# Dressing a three-helix minibinder for the RecX surface

The target is the regulatory protein RecX from Muribaculaceae, possibly just one domain of it. RecX proteins are best known as regulators of the recombinase RecA.

Target sequence: MTKKEFEERTGYTIPEDRYKEIEAMYLEAGEGIDKDAFCKDFKHHSDSVLLYRYYQQSTNLKEKLDDLRAERLETARLLIKEAADIDSATLRNQAIKLLGHKTYLREKIKLGIEFDAYDYELVTEFL

The binder is a 90-residue minibinder built from three helices.

Starting design: MESEEENIEFLKELLKLMKEFVESKPERGLIPPERLEKAMLFIEVMAAAIKAKREEQRKKLKELAKEVARAKDEETLEKLREKLREILRS

Everything below, structures and outcomes alike, is computed at the modelled interface, not measured in a lab.

## How the starting design sits

The binder covers a patch made of target helix residues from K102 to F126, the loop around G112 to F115, and the chain end at L127. Its first helix does much of the work. F10 lies against the target's K102, L105 and R106, L14 and L17 reach I109, and L11 meets L127. E13 pairs its negative charge with R106.

Helix 2 adds F42 against Y120, V123 and T124, with M46 beside it on T124 and L127, while R35 forms a salt bridge with E114. Helix 3 contributes at the edge, where R70 pairs with E121. The patch is therefore mixed: greasy in the middle, with charges of both signs around it.

## Helix 1 over I109 and L127

Trial 1 makes one mutation, L11F. In the starting design, L11 sits in helix 1 and rests against the target's L127. The predicted affinity of the L11F variant for the target decreases sharply, so the starting design remains the reference. The model no longer settles on a dependable placement for the binder, which leaves no new contacts to interpret. Phenylalanine is bulkier than leucine, and a likely reading is that the extra size is hard to fit here.

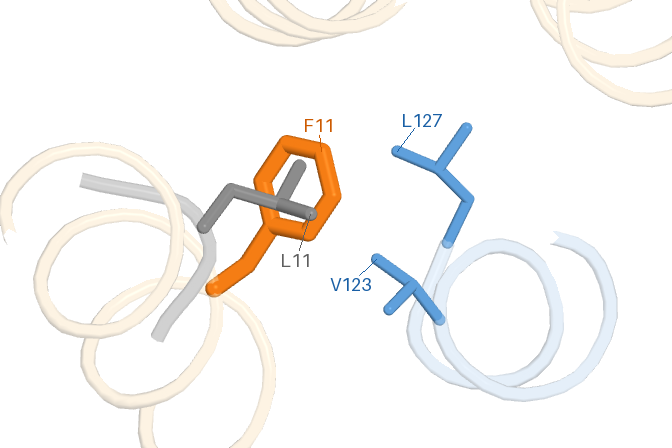
L11F in close-up, with the old side chain in gray, the new one in orange and target residues V123 and L127 in blue. The close-ups each come from a single predicted structure, whose polar contacts are dashed; the text counts only contacts that most of the models share.

Trial 2 combines L17M and F21N, both in helix 1. L17 touches the target's R106 and I109, and F21 lies against G112 in the loop. Under L17M/F21N, binding to the target is predicted to be better, and both mutations carry forward into a new reference. M17 keeps the old contacts and adds K110, while N21 only grazes I109 and G112. Methionine's long, flexible side chain probably helps it reach K110, but the two changes came together and neither can be given the credit.

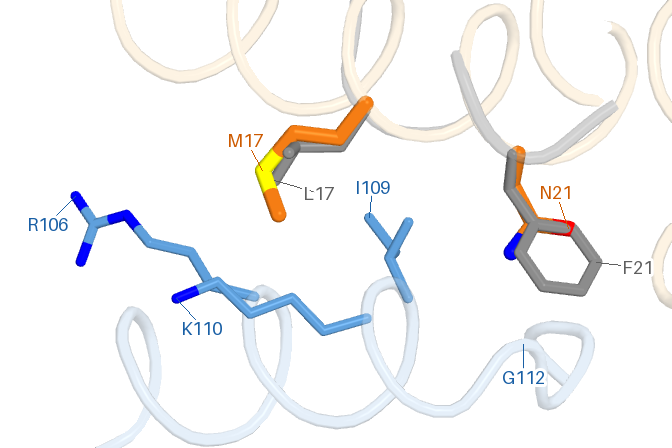
L17M and F21N beside target residues R106, I109, K110 and G112.

Trial 3 pairs M17E with R35N. In the reference, M17 touches R106, I109 and K110, and R35 in helix 2 holds a salt bridge with E114. According to the structural model, M17E/R35N decreases predicted binding to the target, and the reference stands. E17 gains a salt bridge with R106 but loses I109 and K110. N35 still hydrogen-bonds to E114, though without a charge of its own it can't form a salt bridge. The likely lesson is that one new charge pair doesn't cover both losses, although the trial can't divide the blame.

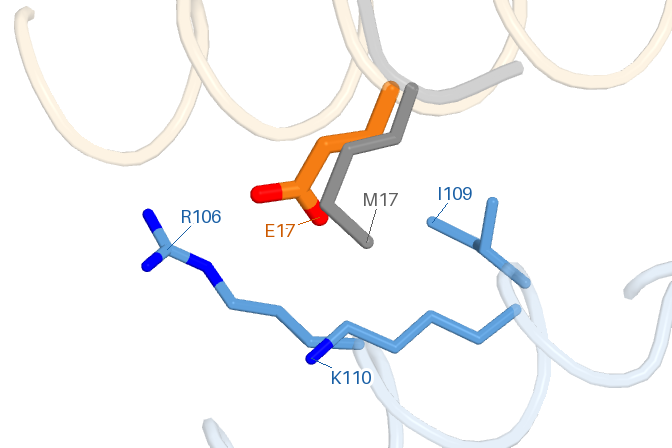
M17E beside target residues R106, I109 and K110.

## Where helices 1 and 2 share the target

Trial 4 joins E13M in helix 1 to F42H in helix 2. E13 forms a salt bridge with R106, and F42 spreads over Y120, V123 and T124. The predicted affinity of the E13M/F42H variant drops by a large margin, so the reference is unchanged. The modelled placement is again unreliable, and no new contacts can be read from it. Methionine has no charge to offer R106, and histidine is smaller and more polar than phenylalanine; either loss could plausibly matter.

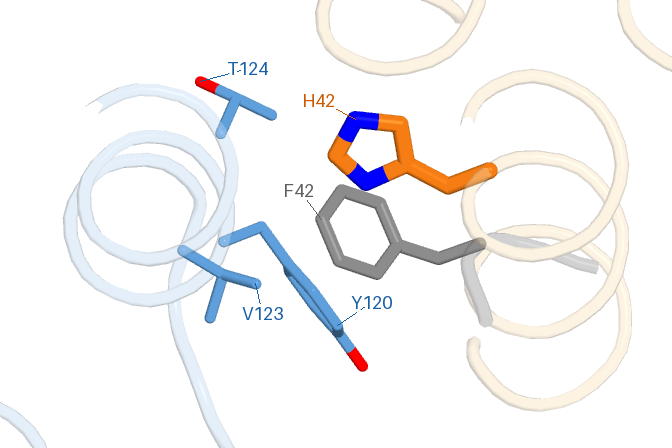
F42H laid onto the earlier design's pose, beside target residues Y120, V123 and T124.

Trial 5 returns to L11F, now in the background of M17 and N21. L11 still sits against L127. Under L11F, binding to the target is predicted to be worse, though this time the drop is not a large one, and the reference keeps its leucine. The pose is now readable: F11 touches both V123 and L127, and N7 swaps its contact with L127 for a hydrogen bond to K102. By contact count nothing looks wrong, so the contacts don't explain the result. Strain from the larger ring is possible but not shown.

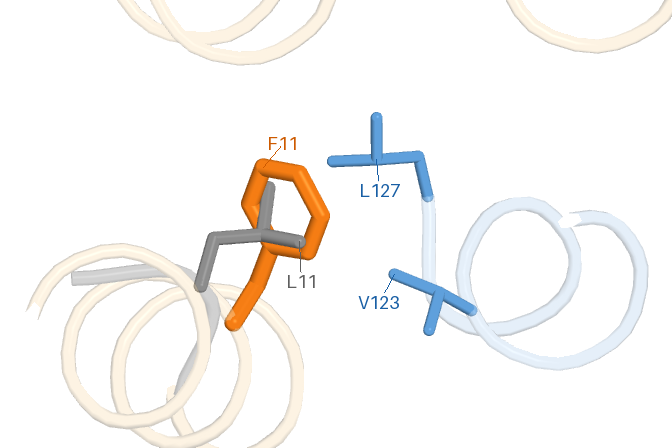
L11F in the newer background, beside target residues V123 and L127.

Trial 6 makes the single mutation E4K, near the start of helix 1. E4 has no steady contact with the target. According to the structural model, E4K increases predicted binding to the target, and K4 joins the reference. The new lysine doesn't touch the target either. Nearby, E2 now lies against K102, while N7 hydrogen-bonds to K102 and moves from L127 to F126. These shifts accompany the gain but don't clearly explain it, especially as N7 made the same hydrogen bond in the weaker variant of trial 5.

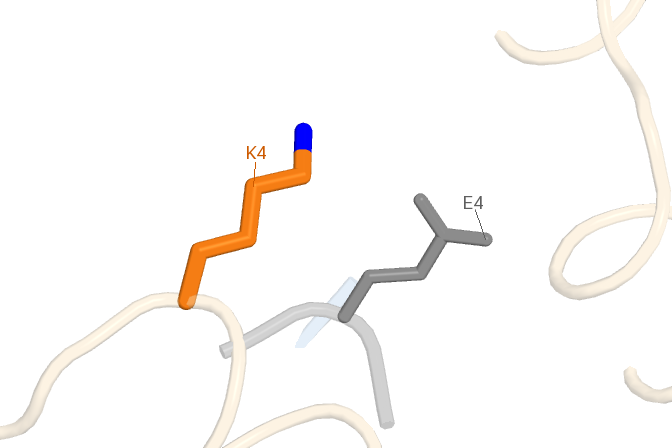
E4K, with the old binder laid onto the new pose; no target residue is close enough to be drawn.

## Helix 3 and the chain end

Trial 7 brings R58F and K66R, both in helix 3. R58 rests on the target's L127, and K66 on T124. The R58F/K66R variant's predicted affinity for the target increases, and both mutations carry forward. F58 and R66 keep the same partners as the residues they replace. A69 gains contact with E121, while K62 lets go of T124. A nonpolar ring is a more natural neighbor for L127 than a charged arginine, which may be part of the reason, but the trial doesn't separate the two mutations.

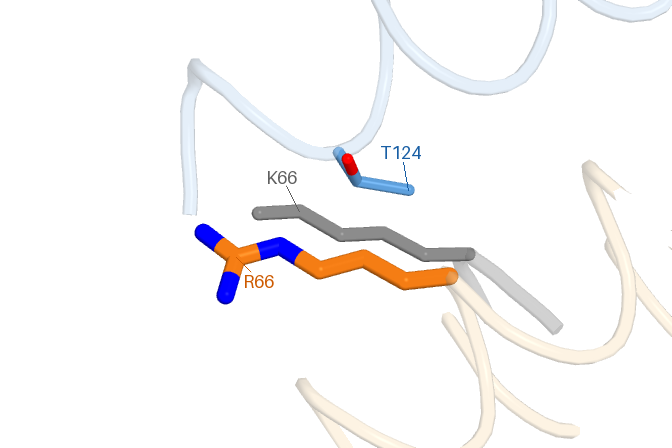
K66R beside target residue T124.

Trial 8 places two tyrosines, L11Y in helix 1 and M46Y in helix 2. In the reference, L11 now touches V123, F126 and L127, and M46 touches V123, T124 and L127. Under L11Y/M46Y, binding to the target is predicted to be far worse, and the reference stays put. Y11 keeps only L127. Y46 makes a side-chain hydrogen bond to the backbone of V123 but loses T124, and F10 and L14 each give up a contact as well. Adding bulk and a polar hydroxyl at this greasy spot probably costs more than the hydrogen bond returns.

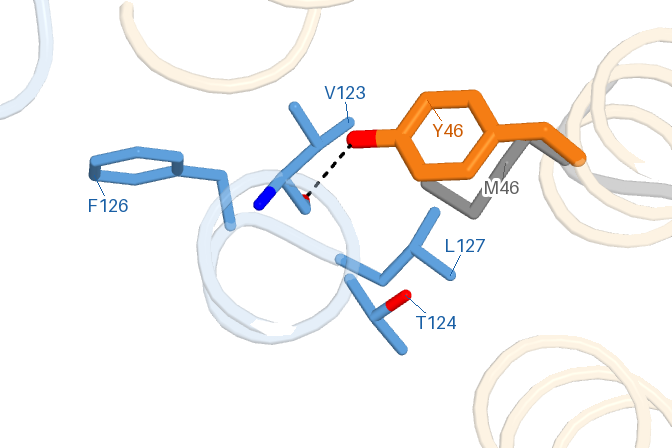
M46Y beside target residues V123, T124, F126 and L127.

## The charged rim and the middle of helix 1

Trial 9 changes two charged residues, E2R and R35K. E2, in the loop before helix 1, forms a salt bridge with K102, and R35 forms one with E114. According to the structural model, E2R/R35K leaves predicted binding roughly unaffected, and neither mutation is adopted. R2 has no steady contact with the target, as might be expected of a positive residue near a lysine. K35 keeps the salt bridge with E114, since lysine carries the same charge as arginine.

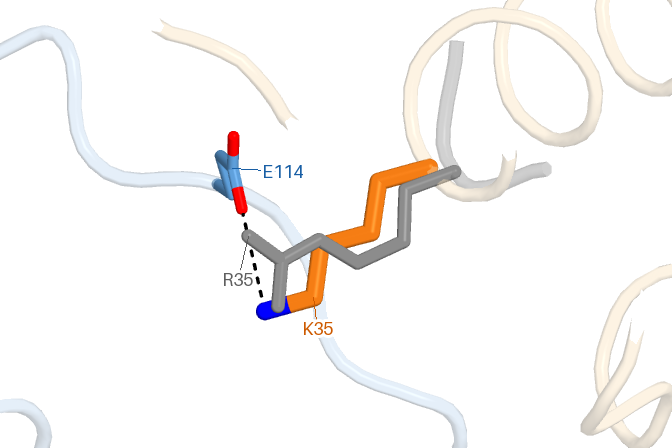
R35K beside target residue E114.

Trial 10 combines L14Y in helix 1 with A39G in helix 2. L14 is buried among L105, R106, I109 and V123, while A39 only brushes Y120. The predicted affinity of the L14Y/A39G variant falls steeply, and the reference holds. The whole pose shifts. Y14 keeps I109 and picks up F115, but loses its other three partners, and M17 lets go of R106 and K110. A larger, more polar side chain in the middle of the helix is a plausible cause, though glycine, which tends to loosen helices, may contribute.

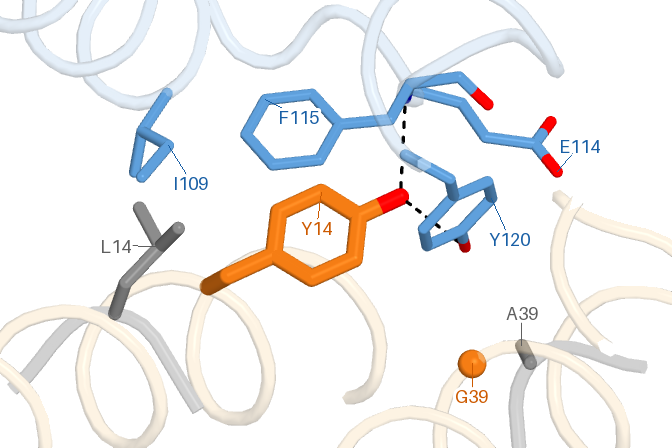
L14Y and A39G, with the old binder laid onto the new pose, beside target residues I109, E114, F115 and Y120.

## The greasy face of helices 1 and 2

Trial 11 tries F10Y together with L11F. F10 covers K102, L105, R106 and F126, and L11 covers V123, F126 and L127. Under F10Y/L11F, binding to the target is predicted to be worse, so both original residues remain. Y10 gains a side-chain hydrogen bond to the backbone of K102 but loses L105 and F126. F11 keeps all three partners, yet the salt bridge between E13 and R106 disappears. The polar hydroxyl seems a poor trade for the lost nonpolar contact, with the caveat that two residues changed.

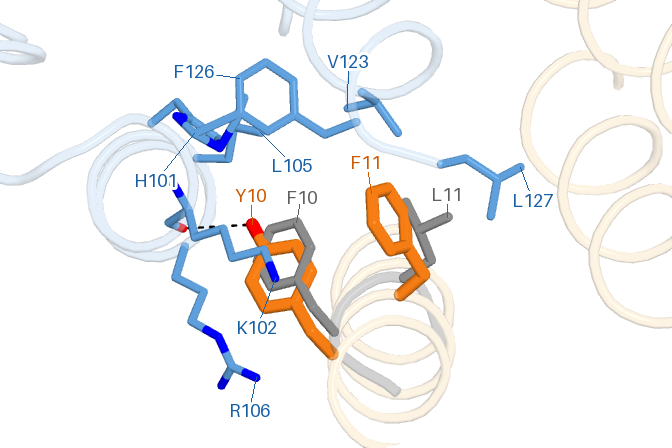
F10Y and L11F beside target residues H101, K102, L105, R106, V123, F126 and L127.

Trial 12 pairs L11G with F42R. L11 has the same three partners as before, and F42 still lies over Y120, V123 and T124. According to the structural model, L11G/F42R strongly decreases predicted binding to the target, and the reference is kept. No trustworthy pose emerges, so there are no new contacts to compare. Glycine has no side chain to fill the space, and arginine puts a charge where a nonpolar ring was; both probably hurt, in unknown proportion.

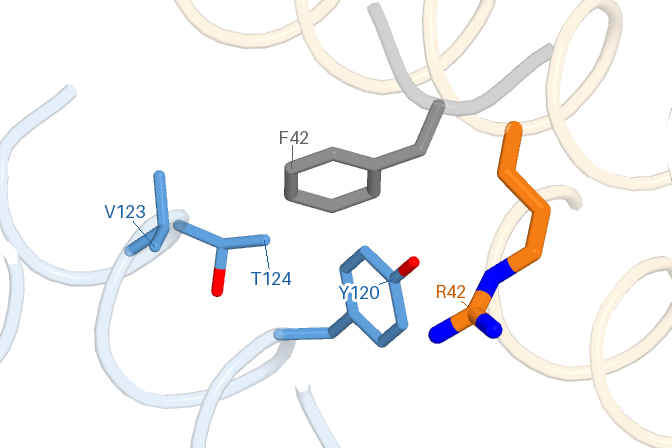
F42R laid onto the earlier design's pose, beside target residues Y120, V123 and T124.

## Around Y120, K102 and E121

Trial 13 mutates two helix 3 positions, R66Q and A69V. R66 touches T124, and A69 touches Y120 and E121. The predicted affinity of the R66Q/A69V variant is roughly maintained, and the reference stays as it is. Q66 only skims T124, while V69 adds A117 to its partners. At the same time K38 loses Y120, and R70 loses its salt bridge with E121. The added nonpolar contact may offset those losses.

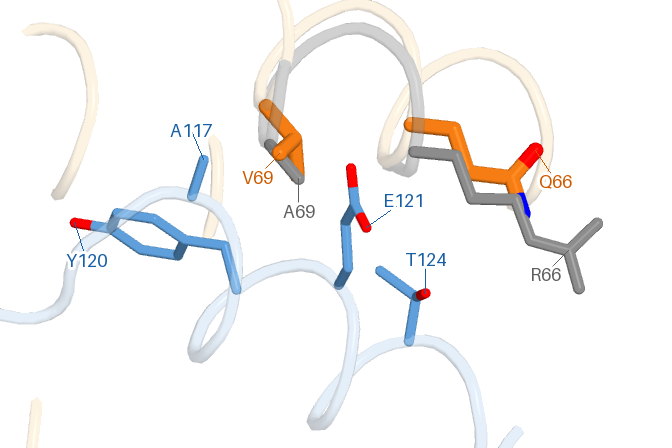
A69V and R66Q beside target residues A117, Y120, E121 and T124.

Trial 14 tests E2R on its own. E2 still pairs with K102. Under E2R, predicted binding to the target is about the same, and the reference keeps E2. R2 again finds no steady partner. The salt bridge at this loop position therefore appears to add little, perhaps because it sits at the edge of the interface.

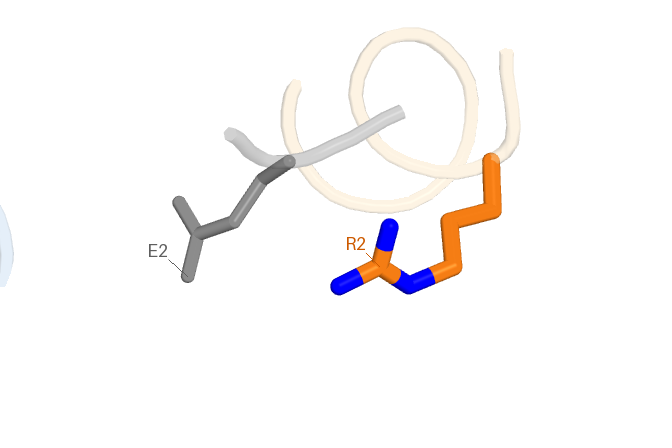
E2R, with the old binder laid onto the new pose; no target residue is close enough to be drawn.

Trial 15 makes F10E alone. F10 covers K102, L105, R106 and F126. According to the structural model, F10E decreases predicted binding to the target, and F10 stays. E10 forms a salt bridge with K102 but gives up the other three partners, and E13 loses its own salt bridge with R106. A charge matched to K102 evidently doesn't replace the broad nonpolar contact of the ring.

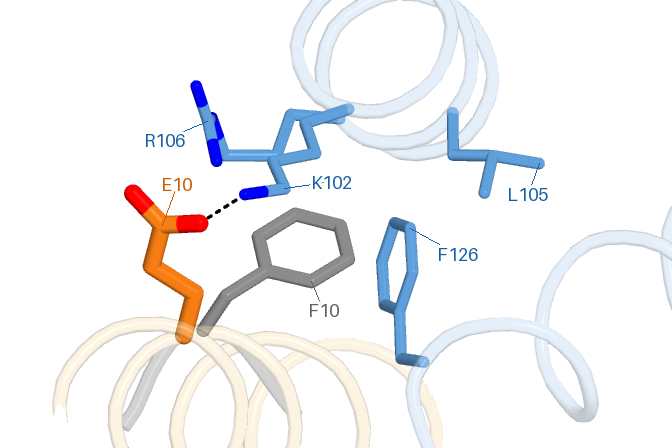
F10E beside target residues K102, L105, R106 and F126.

Trial 16 changes two neighbors in helix 2, K38R and A39I. K38 lies against Y120, and A39 barely reaches it. The K38R/A39I variant's predicted affinity is more or less maintained, and neither mutation is adopted. R38 keeps Y120, I39 still only grazes it, and A69 loses E121. The swap from lysine to arginine preserves the charge, which fits the small effect.

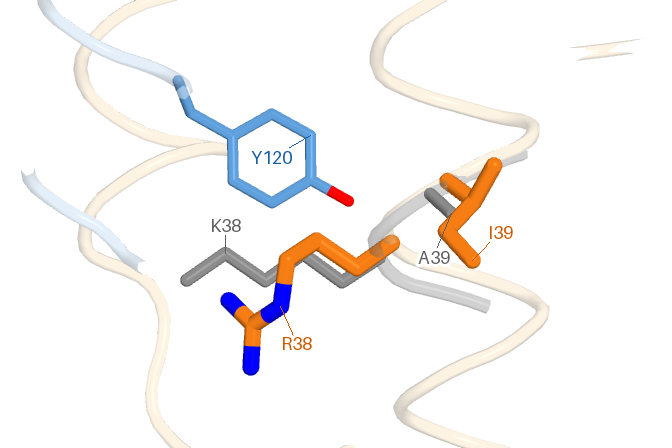
K38R and A39I beside target residue Y120.

Trial 17 puts larger nonpolar residues into helix 3 with K62F and A69I. K62 touches L127, and A69 touches Y120 and E121. Under K62F/A69I, predicted binding to the target is essentially unaffected, and the reference stands. F62 adds T124 and I69 adds A117, but K38 loses Y120 and R70 again loses its salt bridge with E121. As in trial 13, gains and losses may roughly cancel.

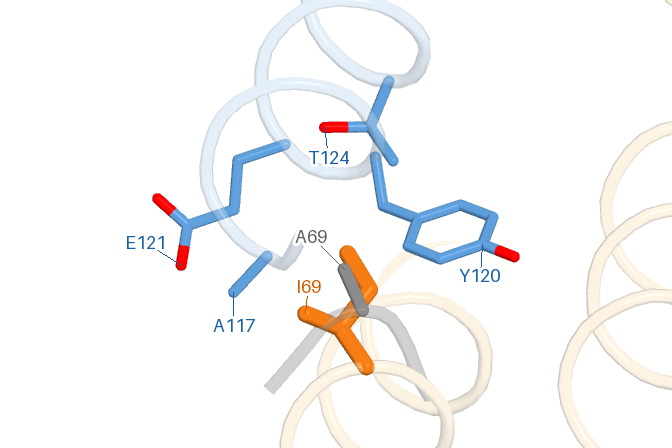
A69I beside target residues A117, Y120, E121 and T124.

The best design overall is thus the reference set in trial 7. It carries E4K, L17M, F21N, R58F and K66R, and its predicted binding is far better than that of the starting design.

Final design: MESKEENIEFLKELLKMMKENVESKPERGLIPPERLEKAMLFIEVMAAAIKAKREEQFKKLKELAREVARAKDEETLEKLREKLREILRS

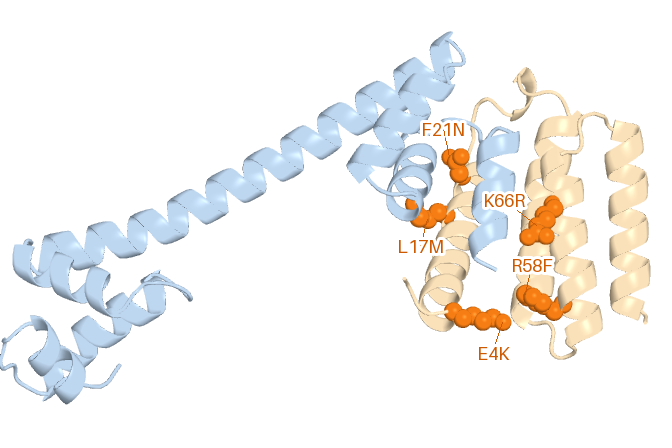
The whole final complex, with the target in pale blue, the binder in pale orange and the side chains that differ from the start as orange spheres.

## What this target wants from a binder

The predictions favor a continuous nonpolar face on helices 1 and 2. At position 10, phenylalanine suits the groove of K102, L105, R106 and F126; glutamate alone is predicted to be worse, and tyrosine fared worse alongside L11F. At position 11, leucine is preferred. Phenylalanine is predicted to be worse there even when it keeps good contacts, and tyrosine and glycine both appeared in much weaker pairs.

Leucine at 14, phenylalanine at 42 and methionine at 46 also look worth keeping, though their replacements were only tried in combination. Methionine at 17 suits the stretch from R106 to K110, with the caveat that it arrived with N21.

Charge matters more selectively. A positive residue at 35 suits E114, and lysine seems to serve as well as arginine. E13 faces R106 sensibly, but its own worth remains untested. The salt bridges from E2 to K102 and from R70 to E121 can disappear with little predicted cost, at least in the variants seen here.

Helix 3 is more forgiving. Position 69 accepts valine or isoleucine in the pairs tried, without a clear gain. F58 near L127 and R66 near T124 came in together with a predicted benefit, as K4 did alone, for reasons its contacts don't reveal.

What the predictions advise against is trading broad nonpolar contact in the center for a single hydrogen bond or salt bridge, or adding bulk at position 11.